A helix that lies against the YopX protein domain-containing protein from Phragmitibacter flavus has to cope with mixed chemistry. Methionines and other oily side chains sit close to charged residues and to a loop whose glycines leave the backbone exposed. The binder must cover the oily parts without stripping water from polar groups that it cannot pair. All the structures and binding effects described here come from computation, not from experiment.

Target sequence: MQRSKQTFIPKMTSFSPKSTKYLQVGHFWMIPIDDRRCACGVVLALVKNGDGKLDSRSFLAGLVDWTGRTVPDEDSIQGRRIVVERFTHIKTIQMSGGEVIGKVEPWWDRSSEISKDDSIPSAGYNVLTILAKKLAST

Starting binder, a 71-residue minibinder: SEEIEEIRRIIRQIERALRRMERELEEMKRSGADSEEIADLNLRYYILKTELNKAKFMLEEAEEEEEEENQ

Computed backbone of the complex, before any changes:
């Protein structure tokens, strides 16, 4: 696919997932901070239930160490630290950024499918937005 | 219900605003506007699109709740 020289208008197909069955590791979404800045969330792993099937509602989300005045893209976020990890509900994407807008090749060392455990905190729908705003303040 | 109708009104307002922004973006591209101005409007467009997705999600939840009450 030929790269466009106009990088400020996304050319990638976006979608609004209602279930984790549409997610892949490396999918990312925009998290608005205010009317002029955003951060970026990323799918770090999918979650297995106790029966071995993928949880249709929960996944492991990361917050990328990036804030910007543009819509995030692969070039902006590739290779940056993951500063927050949280098990969260699929509604987090809808309530923080609304749509998956792209996919990166994972640079983190983690299995793509994991079981929930207590070593990683859970987060409600608004927590990543709160943490993104903290990131932007530092 | 009154809540559902208000959410639908908000959705229509946002959809109209997004279409205006789409037209503005296209005009800016055609006229050779400054790339920073285009990027700024594009970000504001996606931020507003986030609000549309939230409103649509809220509408679906409200409609499902009303259906359950009417069974």
């Amino acid at each position: 696919m030929q790269r466009s020289k106009q990088t400020f208008i996304p050319k990638m197909t976006s979608f609004s997932p209602k279930s984790t069955k549409y997610l892949q590791v490396g999918h990312f979404w925009m998290i608005p901070i205010d009317d002029r800045r955003c951060a970026c969330g990323v799918v770090l792993a999918l979650v297995k239930n106790g029966d071995g099937k993928l949880d249709s509602r929960s996944f492991l989300a990361g917050l990328v160490d990036w804030t910007g005045r543009t819509v995030p893209d692969e070039d902006s976020i590739q290779g940056r630290r993951i500063v927050v990890e949280r098990f969260t509900h699929i509604k987090t994407i809808q309530m923080s950024g609304g749509e998956v807008i792209g996919k990166v090749e994972p640079w983190w060392d983690r299995s793509s499918e994991i079981s929930k455990d207590d070593s990683i905190p859970s987060a409600g729908y608004n927590v990543l937005t709160i943490l993104a705003k903290k990131l932007a303040s530092t | 219900s009154e809540e559902i109708e208000e959410i639908r009104r908000i959705i229509r307002q946002i959809e109209r605003a997004l279409r205006r922004m789409e037209r503005e973006l296209e005009e800016m591209k055609r006229s050779g506007a400054d790339s920073e101005e285009i990027a700024d409007l594009n970000l504001r467009y996606y931020i507003l699109k986030t609000e549309l997705n939230k409103a649509k999600f809220m509408l679906e939840e409200a409609e499902e709740e009303e259906e359950e009450e009417n069974q």

The binder meets the target through its second helix. Each mutant is made from the best design so far and compared with it.

## Mutant 1: position 50

The binder receives alanine in place of Thr50, which rests against the target's Pro32 and Gly97. Its predicted grip tightens, and the change is kept.

Ala50 touches the same residues with just a methyl group. Neither proline nor glycine has a side chain that can pair with threonine's hydroxyl, so losing it may make this spot cheaper to bury. Alanine also suits a helix better than the beta-branched threonine does.

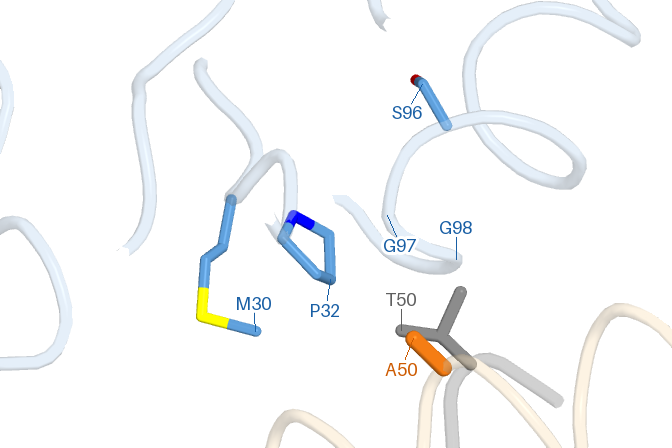
Alanine in place of Thr50, with the old side chain in gray, the new one in orange, and target residues including Pro32 and Gly97 in blue. These views use one predicted model apiece and draw its polar contacts as dashes; the discussion ignores those that don't recur across predictions.

## Mutant 2: position 46

Next comes tryptophan in place of Tyr46, whose ring lies against the target's Pro10, Met30 and Val71. Binding is predicted to improve, and the tryptophan is carried forward.

Trp46 keeps Met30 and Val71, gives up Pro10, and reaches Met12, Ser14 and Ile101. The larger ring plausibly covers more of this mostly hydrophobic patch. The binder's Asn53 also gains a hydrogen bond to the target's Glu99, so part of the benefit may be indirect.

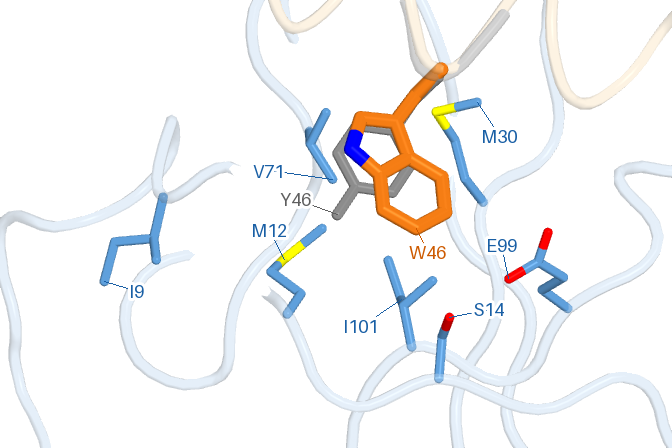
Tryptophan in place of Tyr46, shown with the target's Met12, Ser14, Met30, Val71 and Ile101.

## Mutant 3: position 38

This mutant has valine in place of Ile38, a second-helix residue with no lasting hold on the target. Its estimated affinity is close to that of the best design so far, and isoleucine stays.

Val38 makes no steady contact either. Trimming one carbon from a side chain outside the interface probably changes little that the target encounters.

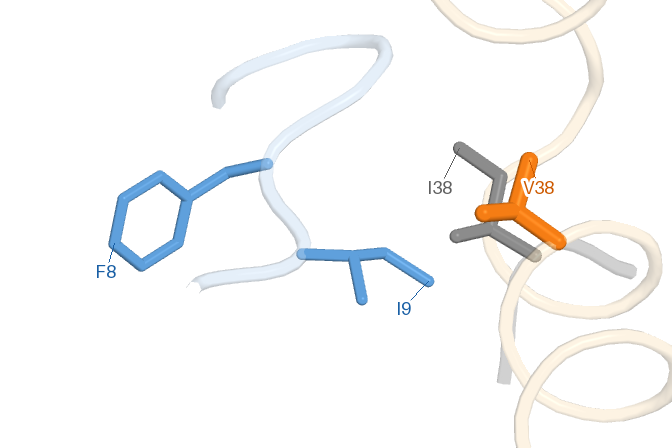
Valine in place of Ile38, shown with the target's Phe8 and Ile9.

## Mutant 4: position 54

Here the binder has valine in place of Lys54, which leans on the target's Met95. The prediction is no change in binding, so lysine remains.

Val54 also touches Met95, which suggests that lysine serves here through its hydrocarbon stem more than its charge. Elsewhere, the binder's Asn53 gains contact with the target's Gly97 as Ala50 loses it, and the binder's Glu60 loses a salt bridge to the target's Lys18.

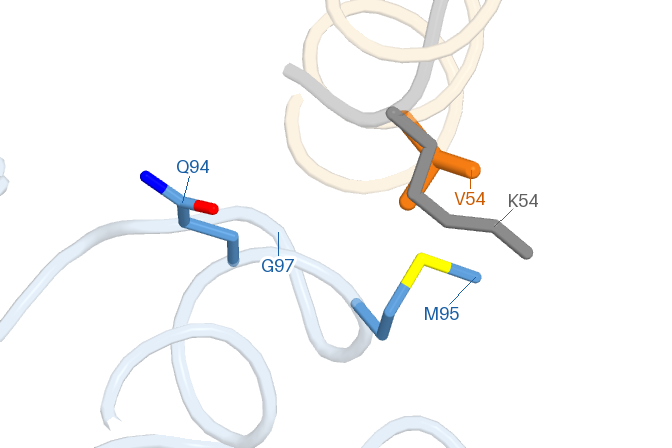
Valine in place of Lys54, shown with the target's Gln94, Met95 and Gly97.

## Mutant 5: position 53

The change is histidine in place of Asn53, which hydrogen-bonds to Glu99 in the target's glycine-containing loop. It produces much tighter predicted binding, and this mutant becomes the best design so far.

His53 keeps the hydrogen bond and also settles against Gly98 and Glu99. Because glycine has no side chain, a flat ring can come close to the backbone, and histidine's ring carries nitrogens for hydrogen bonding as well. Doing both jobs probably explains the gain, which comes despite the loss of contact between the binder's Trp46 and Met12 and of a salt bridge from its Glu61 to the target's Lys91.

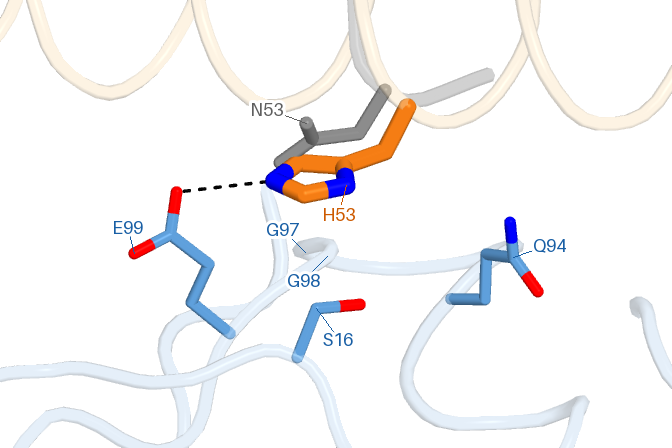
Histidine in place of Asn53, shown with the target's Gly97, Gly98 and Glu99.

## Mutant 6: position 47

The binder now takes methionine in place of Ile47, which touches the target's Asp35. The modelled grip neither tightens nor loosens, and isoleucine is retained.

Met47 trades Asp35 for Met30, Pro32 and Arg37. These look like better partners for an oily side chain, but the cost of holding flexible methionine still may cancel the benefit.

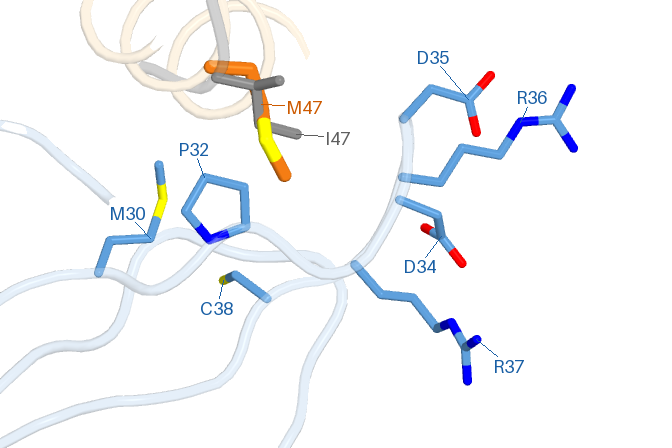
Methionine in place of Ile47, shown with the target's Met30, Pro32, Asp35 and Arg37.

## Mutant 7: position 29

In the first helix, the binder gets methionine in place of Lys29, which only grazes the target's Lys5. No net effect on binding is predicted, and the change is set aside.

Met29 just brushes the target's Gln6. Removing a positive charge near a lysine might seem useful, but the encounter is probably too glancing to matter.

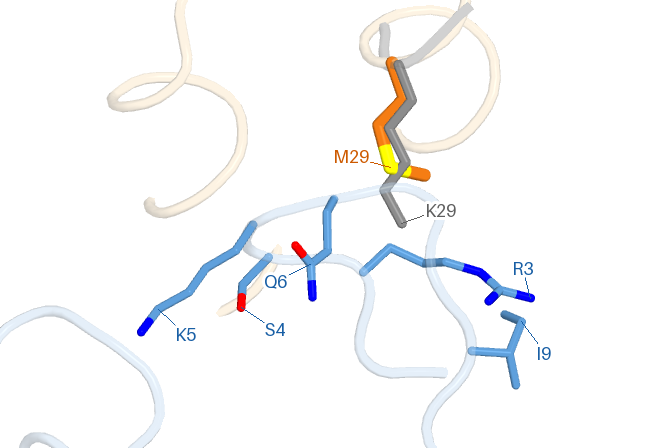
Methionine in place of Lys29, shown with the target's Lys5 and Gln6.

## Mutant 8: position 24

This mutant carries arginine in place of Glu24, a first-helix residue with no steady target contact. Its affinity is estimated to be about that of the best design so far, which keeps glutamate.

Arg24 is also out of the target's reach, the likely reason that reversing the charge matters so little. The binder's Leu43 picks up the target's Cys38, and its Glu61 pairs with Lys91 again, without evident benefit.

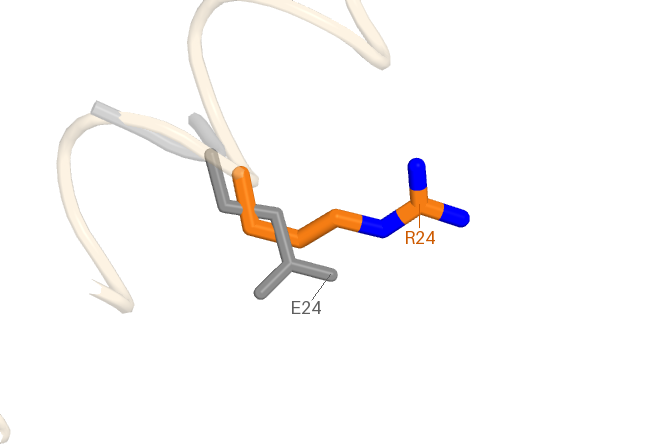
Arginine in place of Glu24, with no target residue near enough to be drawn.

## Mutant 9: position 46

The binder has tyrosine in place of Trp46, which at this stage contacts the target's Ser14, Met30, Val71, Glu99 and Ile101. The computed verdict is no change, and tryptophan stays.

Tyr46 holds Met30, Val71 and Ile101 but not Ser14 or Glu99, while the binder's Leu43 gains Cys38. Tryptophan's earlier advantage therefore seems to depend on context. It arrived with a hydrogen bond from position 53 to Glu99, and with histidine now making that bond, either ring may be enough.

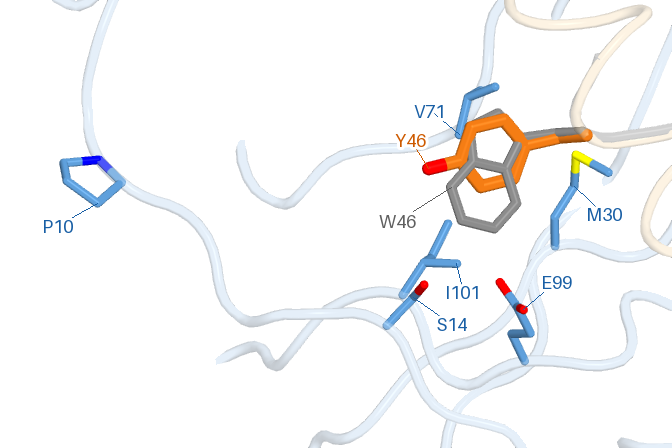
Tyrosine in place of Trp46, shown with the target's Ser14, Met30, Val71, Glu99 and Ile101.

## Mutant 10: position 44

The change is tryptophan in place of Arg44, whose positive charge sits near that of the target's Arg36. It gives looser predicted binding and is dropped.

Trp44 ends the like-charge encounter but hardly reaches the target's Asp35. The binder's Leu43 loses the target's Thr70 and Val71, although His53 gains a hydrogen bond to Ser16. A bulky ring appears to find little to bury on this charged loop, and it may disturb the neighbouring packing.

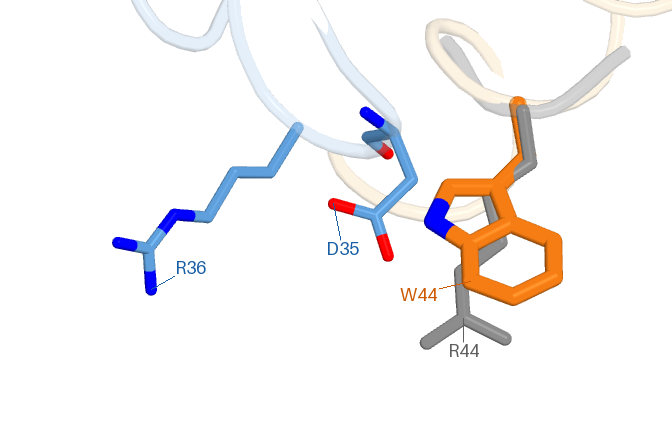
Tryptophan in place of Arg44, shown with the target's Asp35 and Arg36.

## Mutant 11: position 47

Here the binder has phenylalanine in place of Ile47, the residue resting on the target's Asp35. The predicted grip is essentially unchanged, so isoleucine stays.

Phe47 spreads over Met30, Pro32, Asp35, Arg36, Arg37 and Cys38. Several of these are charged, and shielding them from water may cost as much as the packing returns. As with methionine, wider contact need not mean stronger predicted binding.

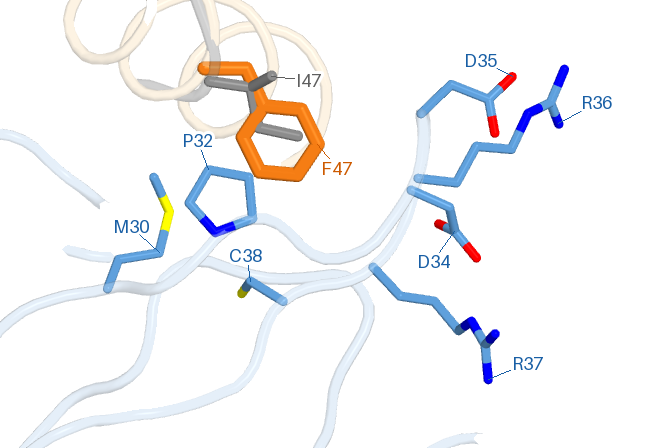
Phenylalanine in place of Ile47, shown with the target's Met30, Pro32 and the stretch from Asp34 to Cys38.

## Mutant 12: position 53

The binder is given lysine in place of His53, which lies on the target's Gly98 and Glu99 and hydrogen-bonds to the glutamate. Predicted binding is severely impaired, and histidine is kept.

Lys53 touches Glu99 and forms a salt bridge with it, but leaves Gly98. The binder shifts on the target, its Trp46 losing Glu99 and its Ile47 meeting Arg36. Together with the asparagine result, this suggests that a polar link to Glu99 is only part of the job, and that the ring's fit against the loop matters greatly.

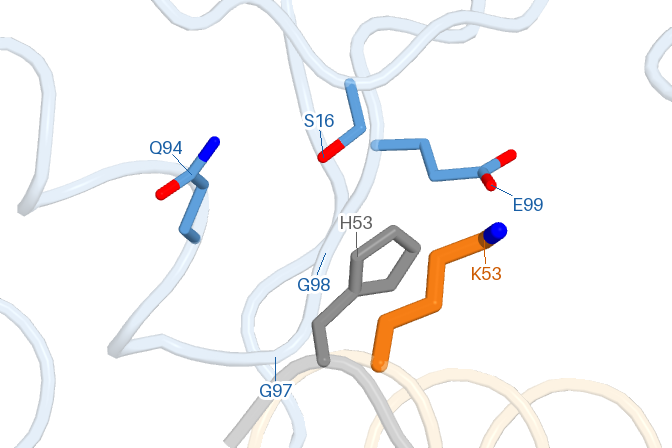
Lysine in place of His53, shown with the target's Gly97, Gly98 and Glu99.

## Mutant 13: position 44

This mutant has tyrosine in place of Arg44, the binder's close neighbour to the target's Arg36. Its estimated affinity is lower than that of the best design so far, and arginine remains.

Like tryptophan, Tyr44 only skims Asp35, but this time Leu43 keeps its contacts, so disturbed packing cannot explain both losses. Arginine may suit this polar edge, perhaps through a longer-range attraction to the target's Asp34 and Asp35. The contacts do not settle the matter.

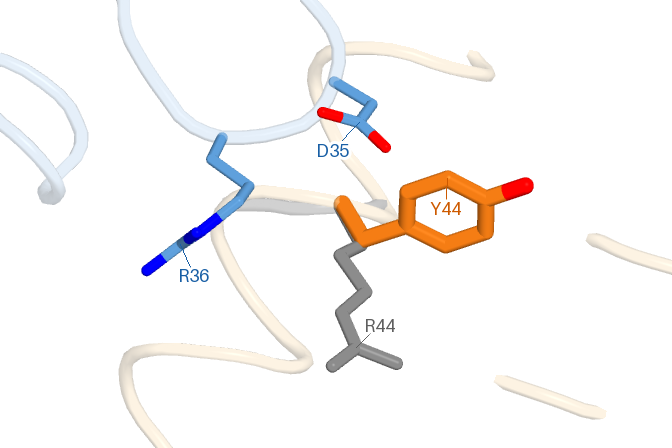
Tyrosine in place of Arg44, shown with the target's Asp35 and Arg36.

## Mutant 14: position 60

The binder takes glutamine in place of Glu60, which forms a salt bridge with the target's Lys18. The prediction is neither a gain nor a loss, and glutamate stays.

Gln60 has no stable target contact. The bridge thus seems to be worth little, as is common for ion pairs that must compete with water.

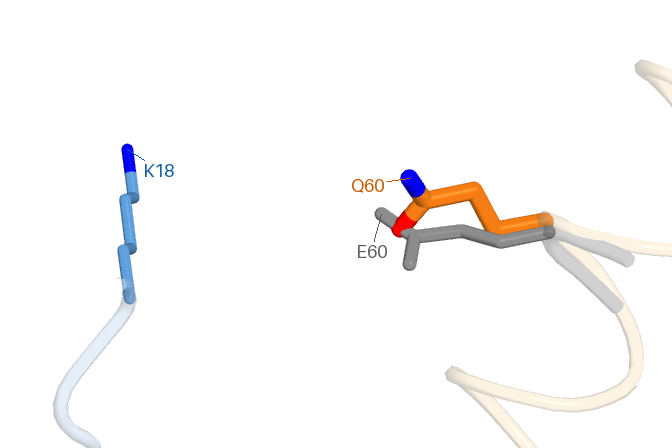
Glutamine in place of Glu60, shown with the target's Lys18.

## Mutant 15: position 57

The change is valine in place of Phe57, which lies against Lys91 and Met95 in a helix of the target. It yields tighter predicted binding and is carried forward.

Val57 keeps Met95 and leaves Lys91, which now forms a salt bridge with the binder's Glu61. The smaller side chain may fit better while freeing the lysine to pair. The bridge alone is an unlikely explanation, since it also appears with arginine in place of Glu24, to no predicted advantage.

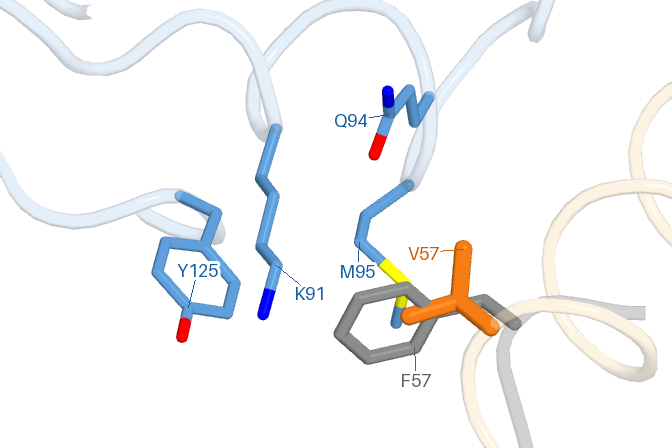
Valine in place of Phe57, shown with the target's Lys91, Gln94 and Met95.

## Mutant 16: position 47

With Val57 present, the binder again receives methionine in place of Ile47, which still touches the target's Asp35. The modelled grip stays about the same, and isoleucine is retained.

Met47 reaches Pro32 and Arg37, while the binder's Val57 meets the target's Gln94 and its Glu60 pairs with Lys18. Position 47 appears to tolerate different hydrophobic shapes without preferring any of those tried.

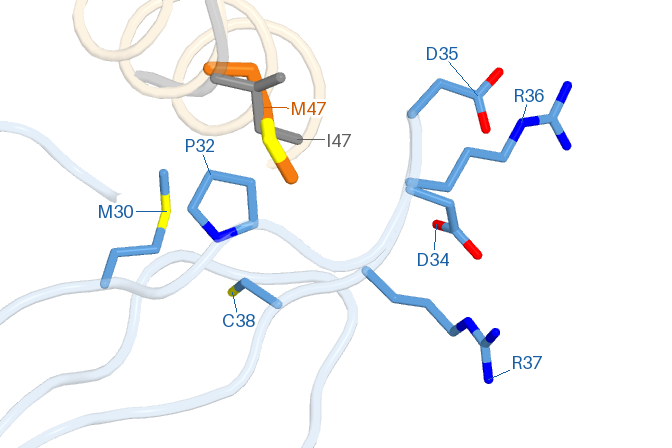
Methionine in place of Ile47, shown with the target's Pro32, Asp35 and Arg37.

## Mutant 17: position 22

The binder has arginine in place of Glu22, a first-helix residue that does not engage the target. The computed effect on binding is negligible, and the change is not kept.

Arg22 finds no partner on the target either. As at position 24, the charge is probably too remote to count.

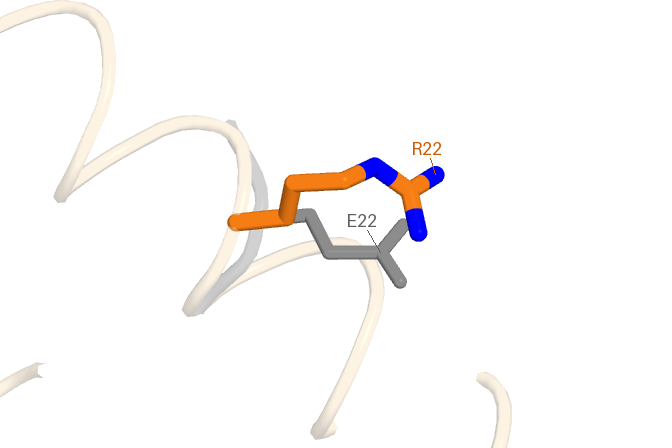
Arginine in place of Glu22, with no target residue near enough to be drawn.

## What the predictions favor

The best design overall is mutant 15, which combines tryptophan in place of Tyr46, alanine in place of Thr50, histidine in place of Asn53 and valine in place of Phe57. It is predicted to bind far better than the starting design, and its interface is modelled with confidence.

Final binder: SEEIEEIRRIIRQIERALRRMERELEEMKRSGADSEEIADLNLRYWILKAELHKAKVMLEEAEEEEEEENQ

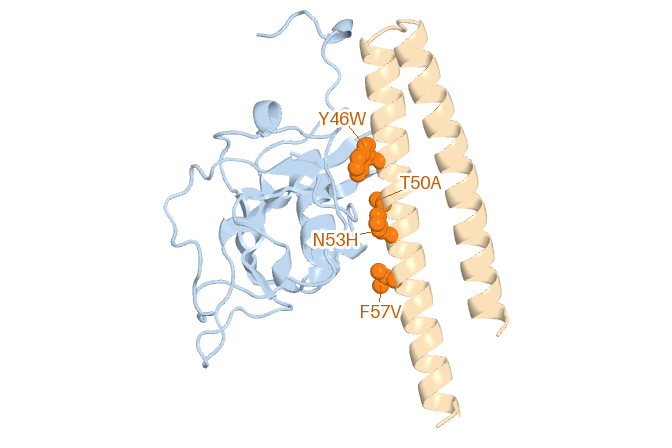
The whole final complex, with the target in pale blue, the binder in pale orange, and the side chains that differ from the start as orange spheres.

The predictions favor an interface carried by one face of the binder's second helix. Its most sensitive point among those tested is position 53, where histidine both lies against the target's Gly98 and hydrogen-bonds to Glu99. They also favor a small side chain at 50 against Gly97, a compact hydrophobic one at 57 against Met95, and an aromatic ring at 46 over Met30, Val71 and Ile101, where tyrosine matches tryptophan once His53 is present.

Around these, the binder's Leu43 packs against the target's Arg36 and its loop from Arg69 to Val71, and Lys49 pairs with Glu99, though neither binder residue is varied. Position 47 accepts several hydrophobic side chains, and 54 takes lysine or valine against Met95.

The predictions argue against lysine at 53 despite its salt bridge, against aromatic rings in place of Arg44, and against the bulk of phenylalanine at 57. Charge changes in the first helix, or at Glu60, make little predicted difference. This target appears to reward a close fit at its glycine loop and hydrophobic patches more than added contacts or charge pairs.